Side-chain substitutions in a nanobody against an ArnR1-like protein

The starting design was a nanobody of 114 residues that had no reliably predicted position on its target, an ArnR1-like winged helix-turn-helix domain-containing protein from Nitrososphaera. Nothing was measured at the bench: all structures and effects on binding were computed.

Target sequence: MREMIKNRSRQQIISSILEEAEGKGGAKKTAIMYGAYLSVSQLNGYLDLLKENGMLEYTTETRCYHTTEKGANFRKVYDEVAQVLRPKEGRFR

Starting nanobody: QVQLVESGGGLVQAGGSLRLSCAASGSNVSDLAIGWYRQAPGKQRELVAAILTPLFIMYADSVKGRFTLSRDNAKNTVYLQMNSLKPEDTAVYYCNVLLSGGYWGQGTQVTVSS

Here is the predicted structure of the unmutated complex.
């Protein structure tokens, strides 16, 4: 059983945002906010960071964010690396 | 397409230091998620250090505190500074794009004598 994480790392938060926006059709800002458990202030900062780094893009017509191929690759890489290099106290189910 | 070339290996006594270089071409190193791996004879290649983005550098427990990753964007190169070397660190060291599934270079031999 996984313990509720009170304070997530920045990398964990980024991975959650990219996951929310990776689905077919992308995700609206509010869906990302609730799906990634972020305040509006936190979310705006991460969206700017991820767009600046080419990991997320915004489609004006649909008003949705979409995880780019670069963003999807980062998420996959992070998941694999975190399993190998994760601190010992973490449990994985 | 990106090419990565390892260098800086050698023979060193236990307790010594080496700095390995991973020189990139065909892409900016700042855009790459790069890992250093090592493979001792008869063992599987293992990831020992990774730089995923400017935001994130991780190390295996076996090297944490002794190895340091850094990046020099001007030289398009990632460095692995290895201090307090132990005979157990003896291996061929490779750098690669993380999870590339692709080709490995020749690597650079690190040999730590007692």

Residues are numbered sequentially along each chain, without an antibody numbering scheme. Each round altered the best binder so far, called the reference, and was judged against it.

Round 1. L99→Y in CDR3 left predicted binding about the same. Neither the aliphatic nor the aromatic side chain gave a dependable complex, and the starting design remained the reference.

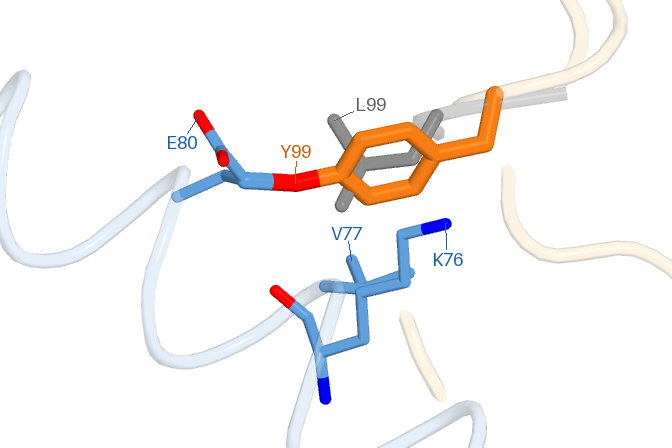
L99→Y with target K76, V77 and E80; in close-ups the old side chain is gray, the new one orange and the target residues blue. Dashes in these pictures mark polar contacts in a single prediction; the description keeps to bonds found in a majority of the models.

Round 2. M58→W in CDR2 brought a predicted loss and was dropped. A rigid indole replaced a flexible chain, but with the binder's placement uncertain, no contact could explain the result.

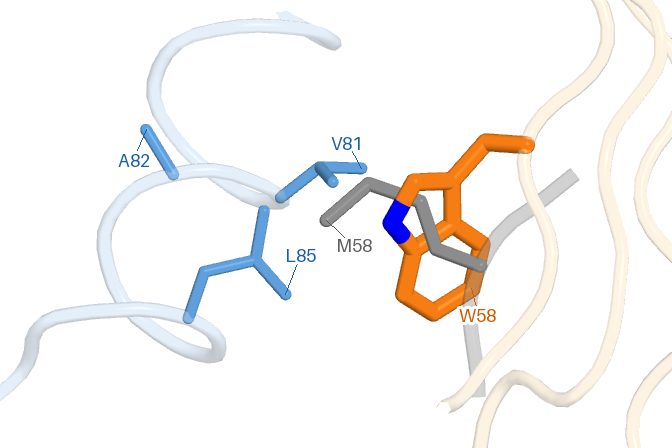
M58→W with target V81, A82 and L85.

Round 3. L55→I in CDR2 made no appreciable difference to the prediction. Moving the branch point preserved size and hydrophobicity, and the binding mode stayed unresolved. Leucine was retained.

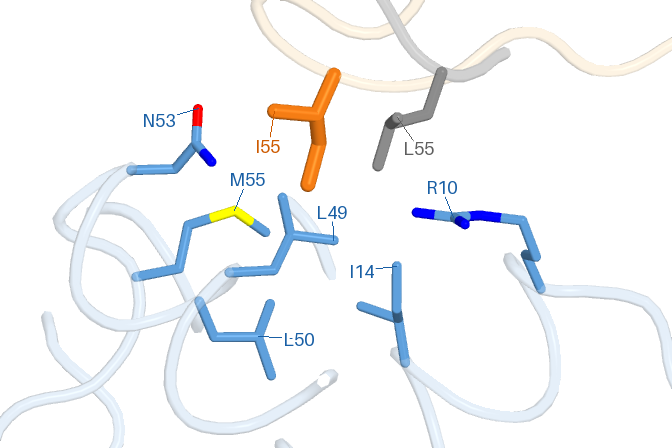
L55→I with target R10, I14, L49, L50, N53 and M55.

Round 4. L55→R + F56→H + L98→Y gave a predicted loss. Three hydrophobic side chains in CDR2 and CDR3 became more polar, but there was no trustworthy interface from which to read a cause. None was kept.

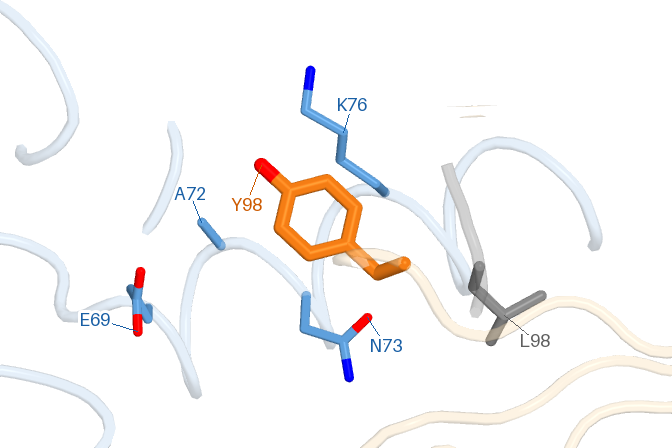
L98→Y with target E69, A72, N73 and K76, the old binder superimposed on the new pose.

Round 5. A50→Q + F56→Y + M58→W also produced a predicted loss. All three added bulk to CDR2 without settling the binder's position, and tryptophan had already been unfavorable alone. The reference stood.

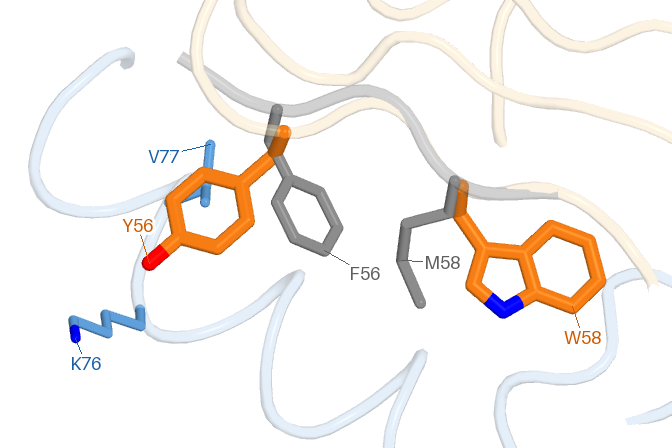
F56→Y and M58→W with target K76 and V77, the old binder superimposed on the new pose.

Round 6. T53→L + L55→G + L99→G yielded a predicted gain and became the reference. The complex was now well defined. In CDR2, binder L53 lay against the target's loop residue M55 and helical K70, whose long side chains offer nonpolar surface to a leucine. Binder G55 made no lasting contact, while G99 in CDR3 only grazed target K76, V77 and E80. The glycines may have removed obstructing bulk or let the loops bend differently, but the three contributions could not be separated.

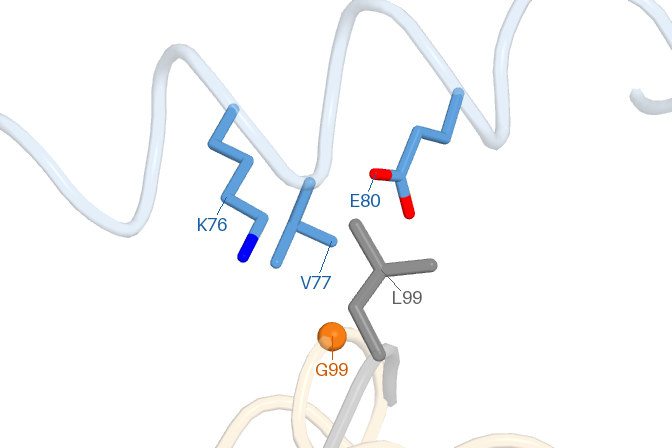
L99→G with target K76, V77 and E80.

Round 7. D31→P + I57→V + L98→A caused a large predicted loss and was discarded. In the reference, D31 in CDR1 formed a salt bridge with target K70, I57 in CDR2 shared a backbone hydrogen bond with target K88, and L98 in CDR3 covered target V77 and V81. After the substitutions the binder's placement became uncertain again. Losing a charge pair and a hydrophobic contact together was a plausible cause.

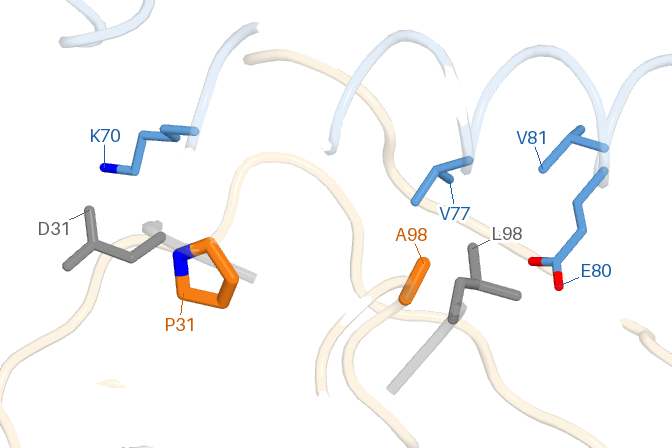
L98→A and D31→P with target K70, V77, E80 and V81.

Round 8. A33→Q in CDR1 gave a predicted gain and was carried forward. Alanine had scarcely reached target V77, whereas glutamine rested on both V77 and F74, about a helical turn apart. The longer side chain probably filled space that a methyl group left open.

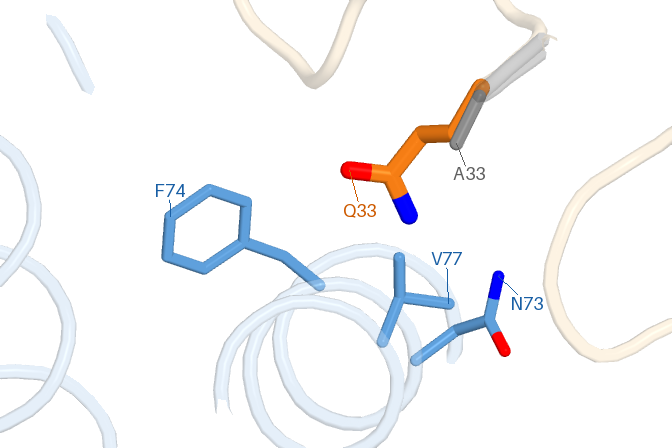
A33→Q with target N73, F74 and V77.

Round 9. With Q33→A + L53→P + I57→K came a large predicted loss. Binder A33 kept target V77 but lost F74, and binder P53 kept target K70 but lost M55. Binder K57 merely brushed target P87 and K88, without the earlier backbone hydrogen bond, and binder D31 no longer packed against K70. The interface had thinned in several places at once, and the reference was unchanged.

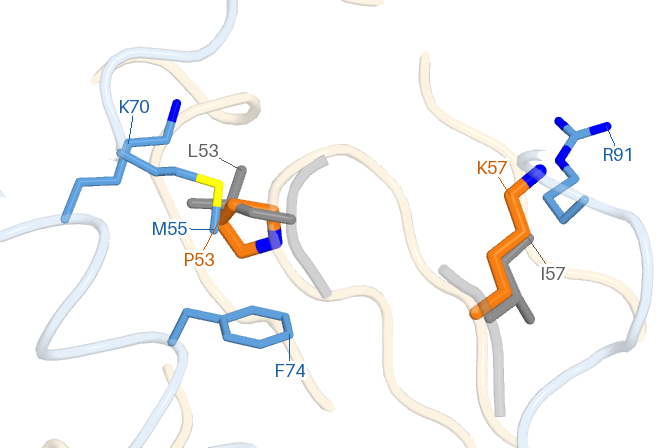
L53→P and I57→K with target M55, K70, F74 and R91.

Round 10. D31→N + L52→Q + Y59→W led to a large predicted loss and was set aside. Binder N31 offered target K70 a hydrogen bond in place of a salt bridge. In CDR2, L52 had spanned target F74, V77 and Y78, but glutamine held only F74. Binder W59 preserved a backbone hydrogen bond to target R86 while losing the packing on K88. Nearby contacts rearranged too, with binder P54 leaving target L49 and N53. A polar amide on the hydrophobic helix face was a likely cost, though it was not tested alone.

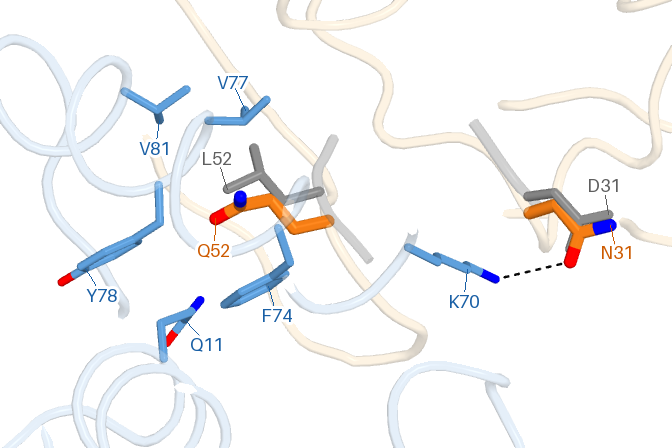
L52→Q and D31→N with target Q11, K70, F74, V77, Y78 and V81.

Round 11. P54→F in CDR2 resulted in a predicted loss. Proline had touched target L49 and N53, and phenylalanine added I14, L50 and M55. However, binder D31 lost its packing and salt bridge with target K70, and binder Q33 left target F74, which binder L53 now touched. The ring may have won its wider contact by shifting the rest of the binder. It was not kept.

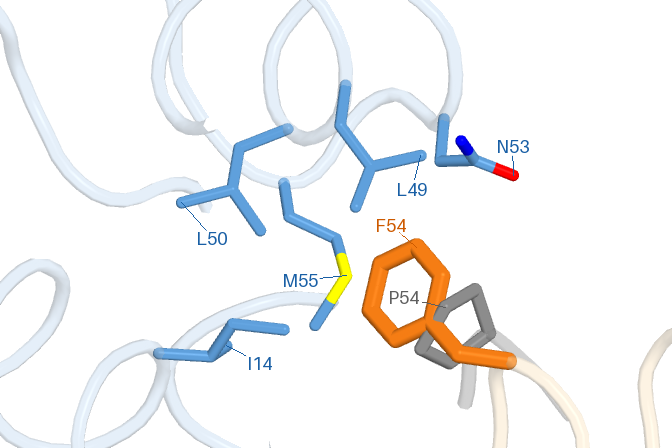
P54→F with target I14, L49, L50, N53 and M55.

Round 12. P54→L delivered a predicted gain and set a new reference. Leucine held target L49 and N53 and added M55. Binder L47, A50 and L53 picked up target V84, V81 and F74, respectively. In exchange, binder M58 left target L85, binder I57 lost its backbone hydrogen bond, and binder D31 lost its packing on K70 while keeping the salt bridge. Leucine seemed to fill this site better than proline and fit more easily than phenylalanine.

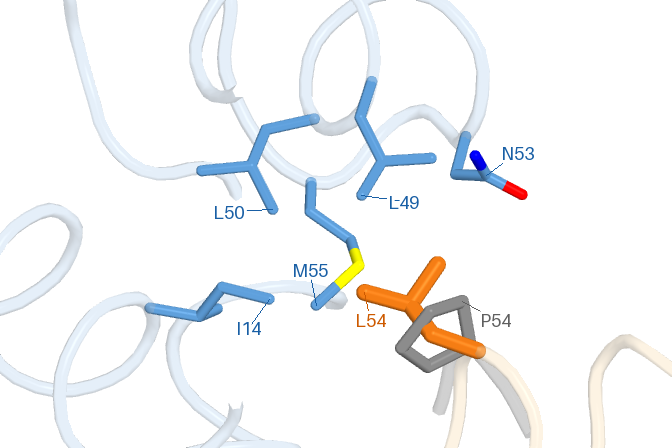
P54→L with target I14, L49, L50, N53 and M55.

Round 13. L52→I + L98→G + G99→P incurred a large predicted loss, leaving the reference in place. Binder I52 retained target F74 and Y78 but not V77, and G98 hardly met V77 where leucine had covered both V77 and V81. The binder's D31 salt bridge also disappeared. Binder P99 settled against target E80 and V81, and binder S100 hydrogen-bonded to E80, but these additions apparently could not make up for the looser packing around V77.

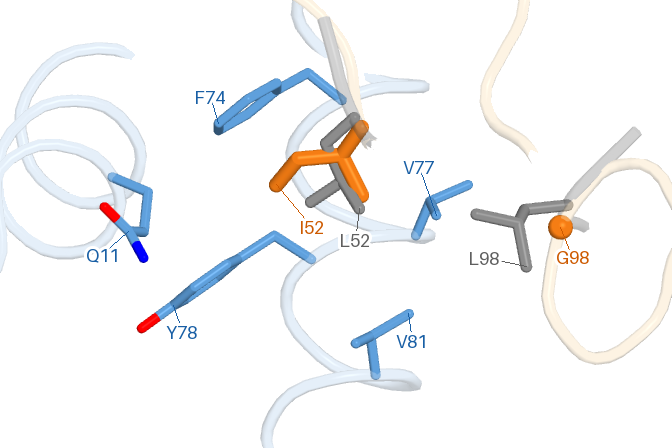
L52→I and L98→G with target Q11, F74, V77, Y78 and V81.

Round 14. For F56→H in CDR2, the outcome was a predicted loss. Phenylalanine had bridged two target helices, touching R10, Q11 and I14 on one and F74 on the other. Histidine contacted only Q11, with a new hydrogen bond, and binder M58 lost target Y78. The polar bond was presumably worth less than the broad nonpolar contact, and phenylalanine stayed.

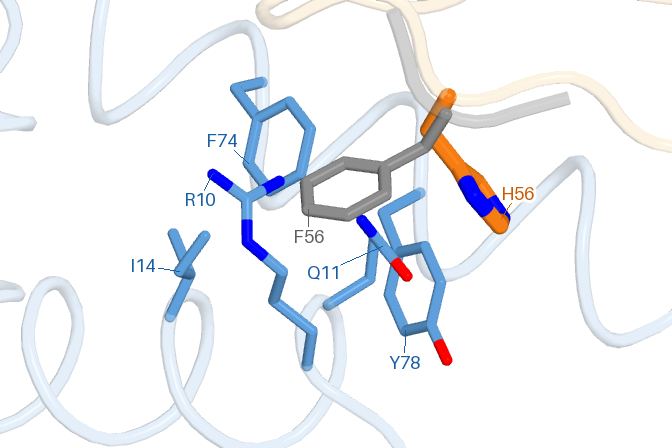
F56→H with target R10, Q11, I14, F74 and Y78.

Round 15. L53→V + L54→F + L98→A ended in a large predicted loss and was dropped. Binder V53 kept the same partners as leucine, and F54 again extended to target I14 and L50 while the binder's D31 salt bridge broke. Binder A98 only skimmed target V77, and neither it nor binder A50 held V81. Bulk at position 54 and a gap at position 98 may both have contributed.

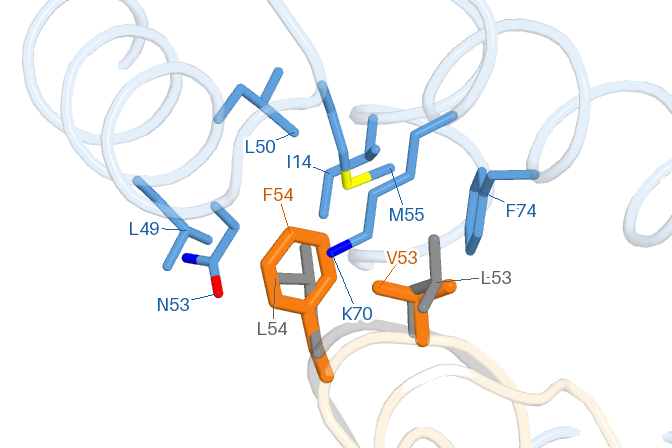
L54→F and L53→V with target I14, L49, L50, N53, M55, K70 and F74.

Round 16. D31→F + L53→F + G99→N produced a predicted gain and became the reference. Binder F31 gave up the salt bridge and found no stable partner, so that charge pair was dispensable in this combination. Binder F53 presented a larger surface to the same target M55, K70 and F74, while N99 lightly touched target N73, K76, V77 and E80. Binder Q33 traded its contact with F74 for a hydrogen bond to N73, and binder L47 left target V84. Fuller packing at position 53 was a possible explanation, but no substitution was isolated.

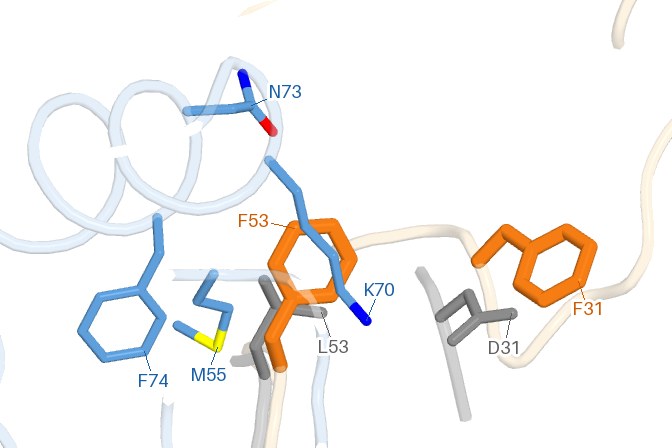
L53→F and D31→F with target M55, K70, N73 and F74.

The design from round 16 was the best overall, with a confidently modelled interface and a large predicted gain over the start. It carried D31→F + A33→Q + T53→F + P54→L + L55→G + L99→N.

Final nanobody: QVQLVESGGGLVQAGGSLRLSCAASGSNVSFLQIGWYRQAPGKQRELVAAILFLGFIMYADSVKGRFTLSRDNAKNTVYLQMNSLKPEDTAVYYCNVLNSGGYWGQGTQVTVSS

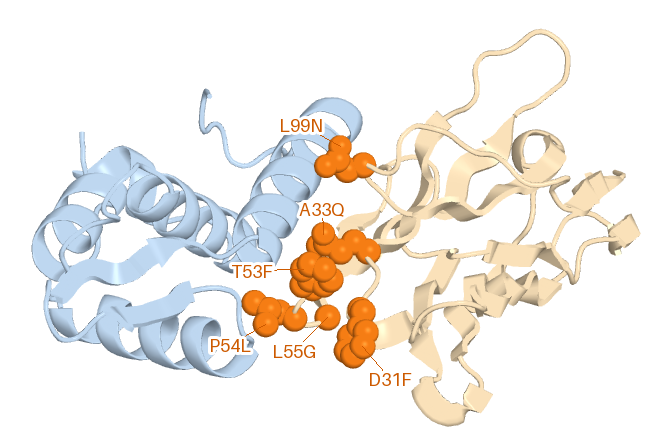
The whole final complex, with the target pale blue, the binder pale orange and side chains that differ from the start as orange spheres.

The predictions favored a mainly hydrophobic surface, built largely from CDR2, laid along the target helix bearing F74, V77, Y78 and V81. Binder L52 and L98 covered that face, supported by A50, M58 and framework L47, while glutamine at binder position 33 combined packing on V77 with a hydrogen bond to N73. Beside the helix, the preferred binder had a large hydrophobic residue at 53 against target M55, K70 and F74, leucine at 54 against target L49, N53 and M55, and phenylalanine at 56 reaching across to target I14. Binder positions 31, 55 and 99 made little direct contact in the final complex.

The predictions disfavored phenylalanine at binder position 54 and histidine at 56. Replacing L52 or shortening L98 also accompanied large predicted losses, although always alongside other substitutions. They favored nonpolar side chains sized to their sites, and an added contact or hydrogen bond was no assurance of a predicted gain.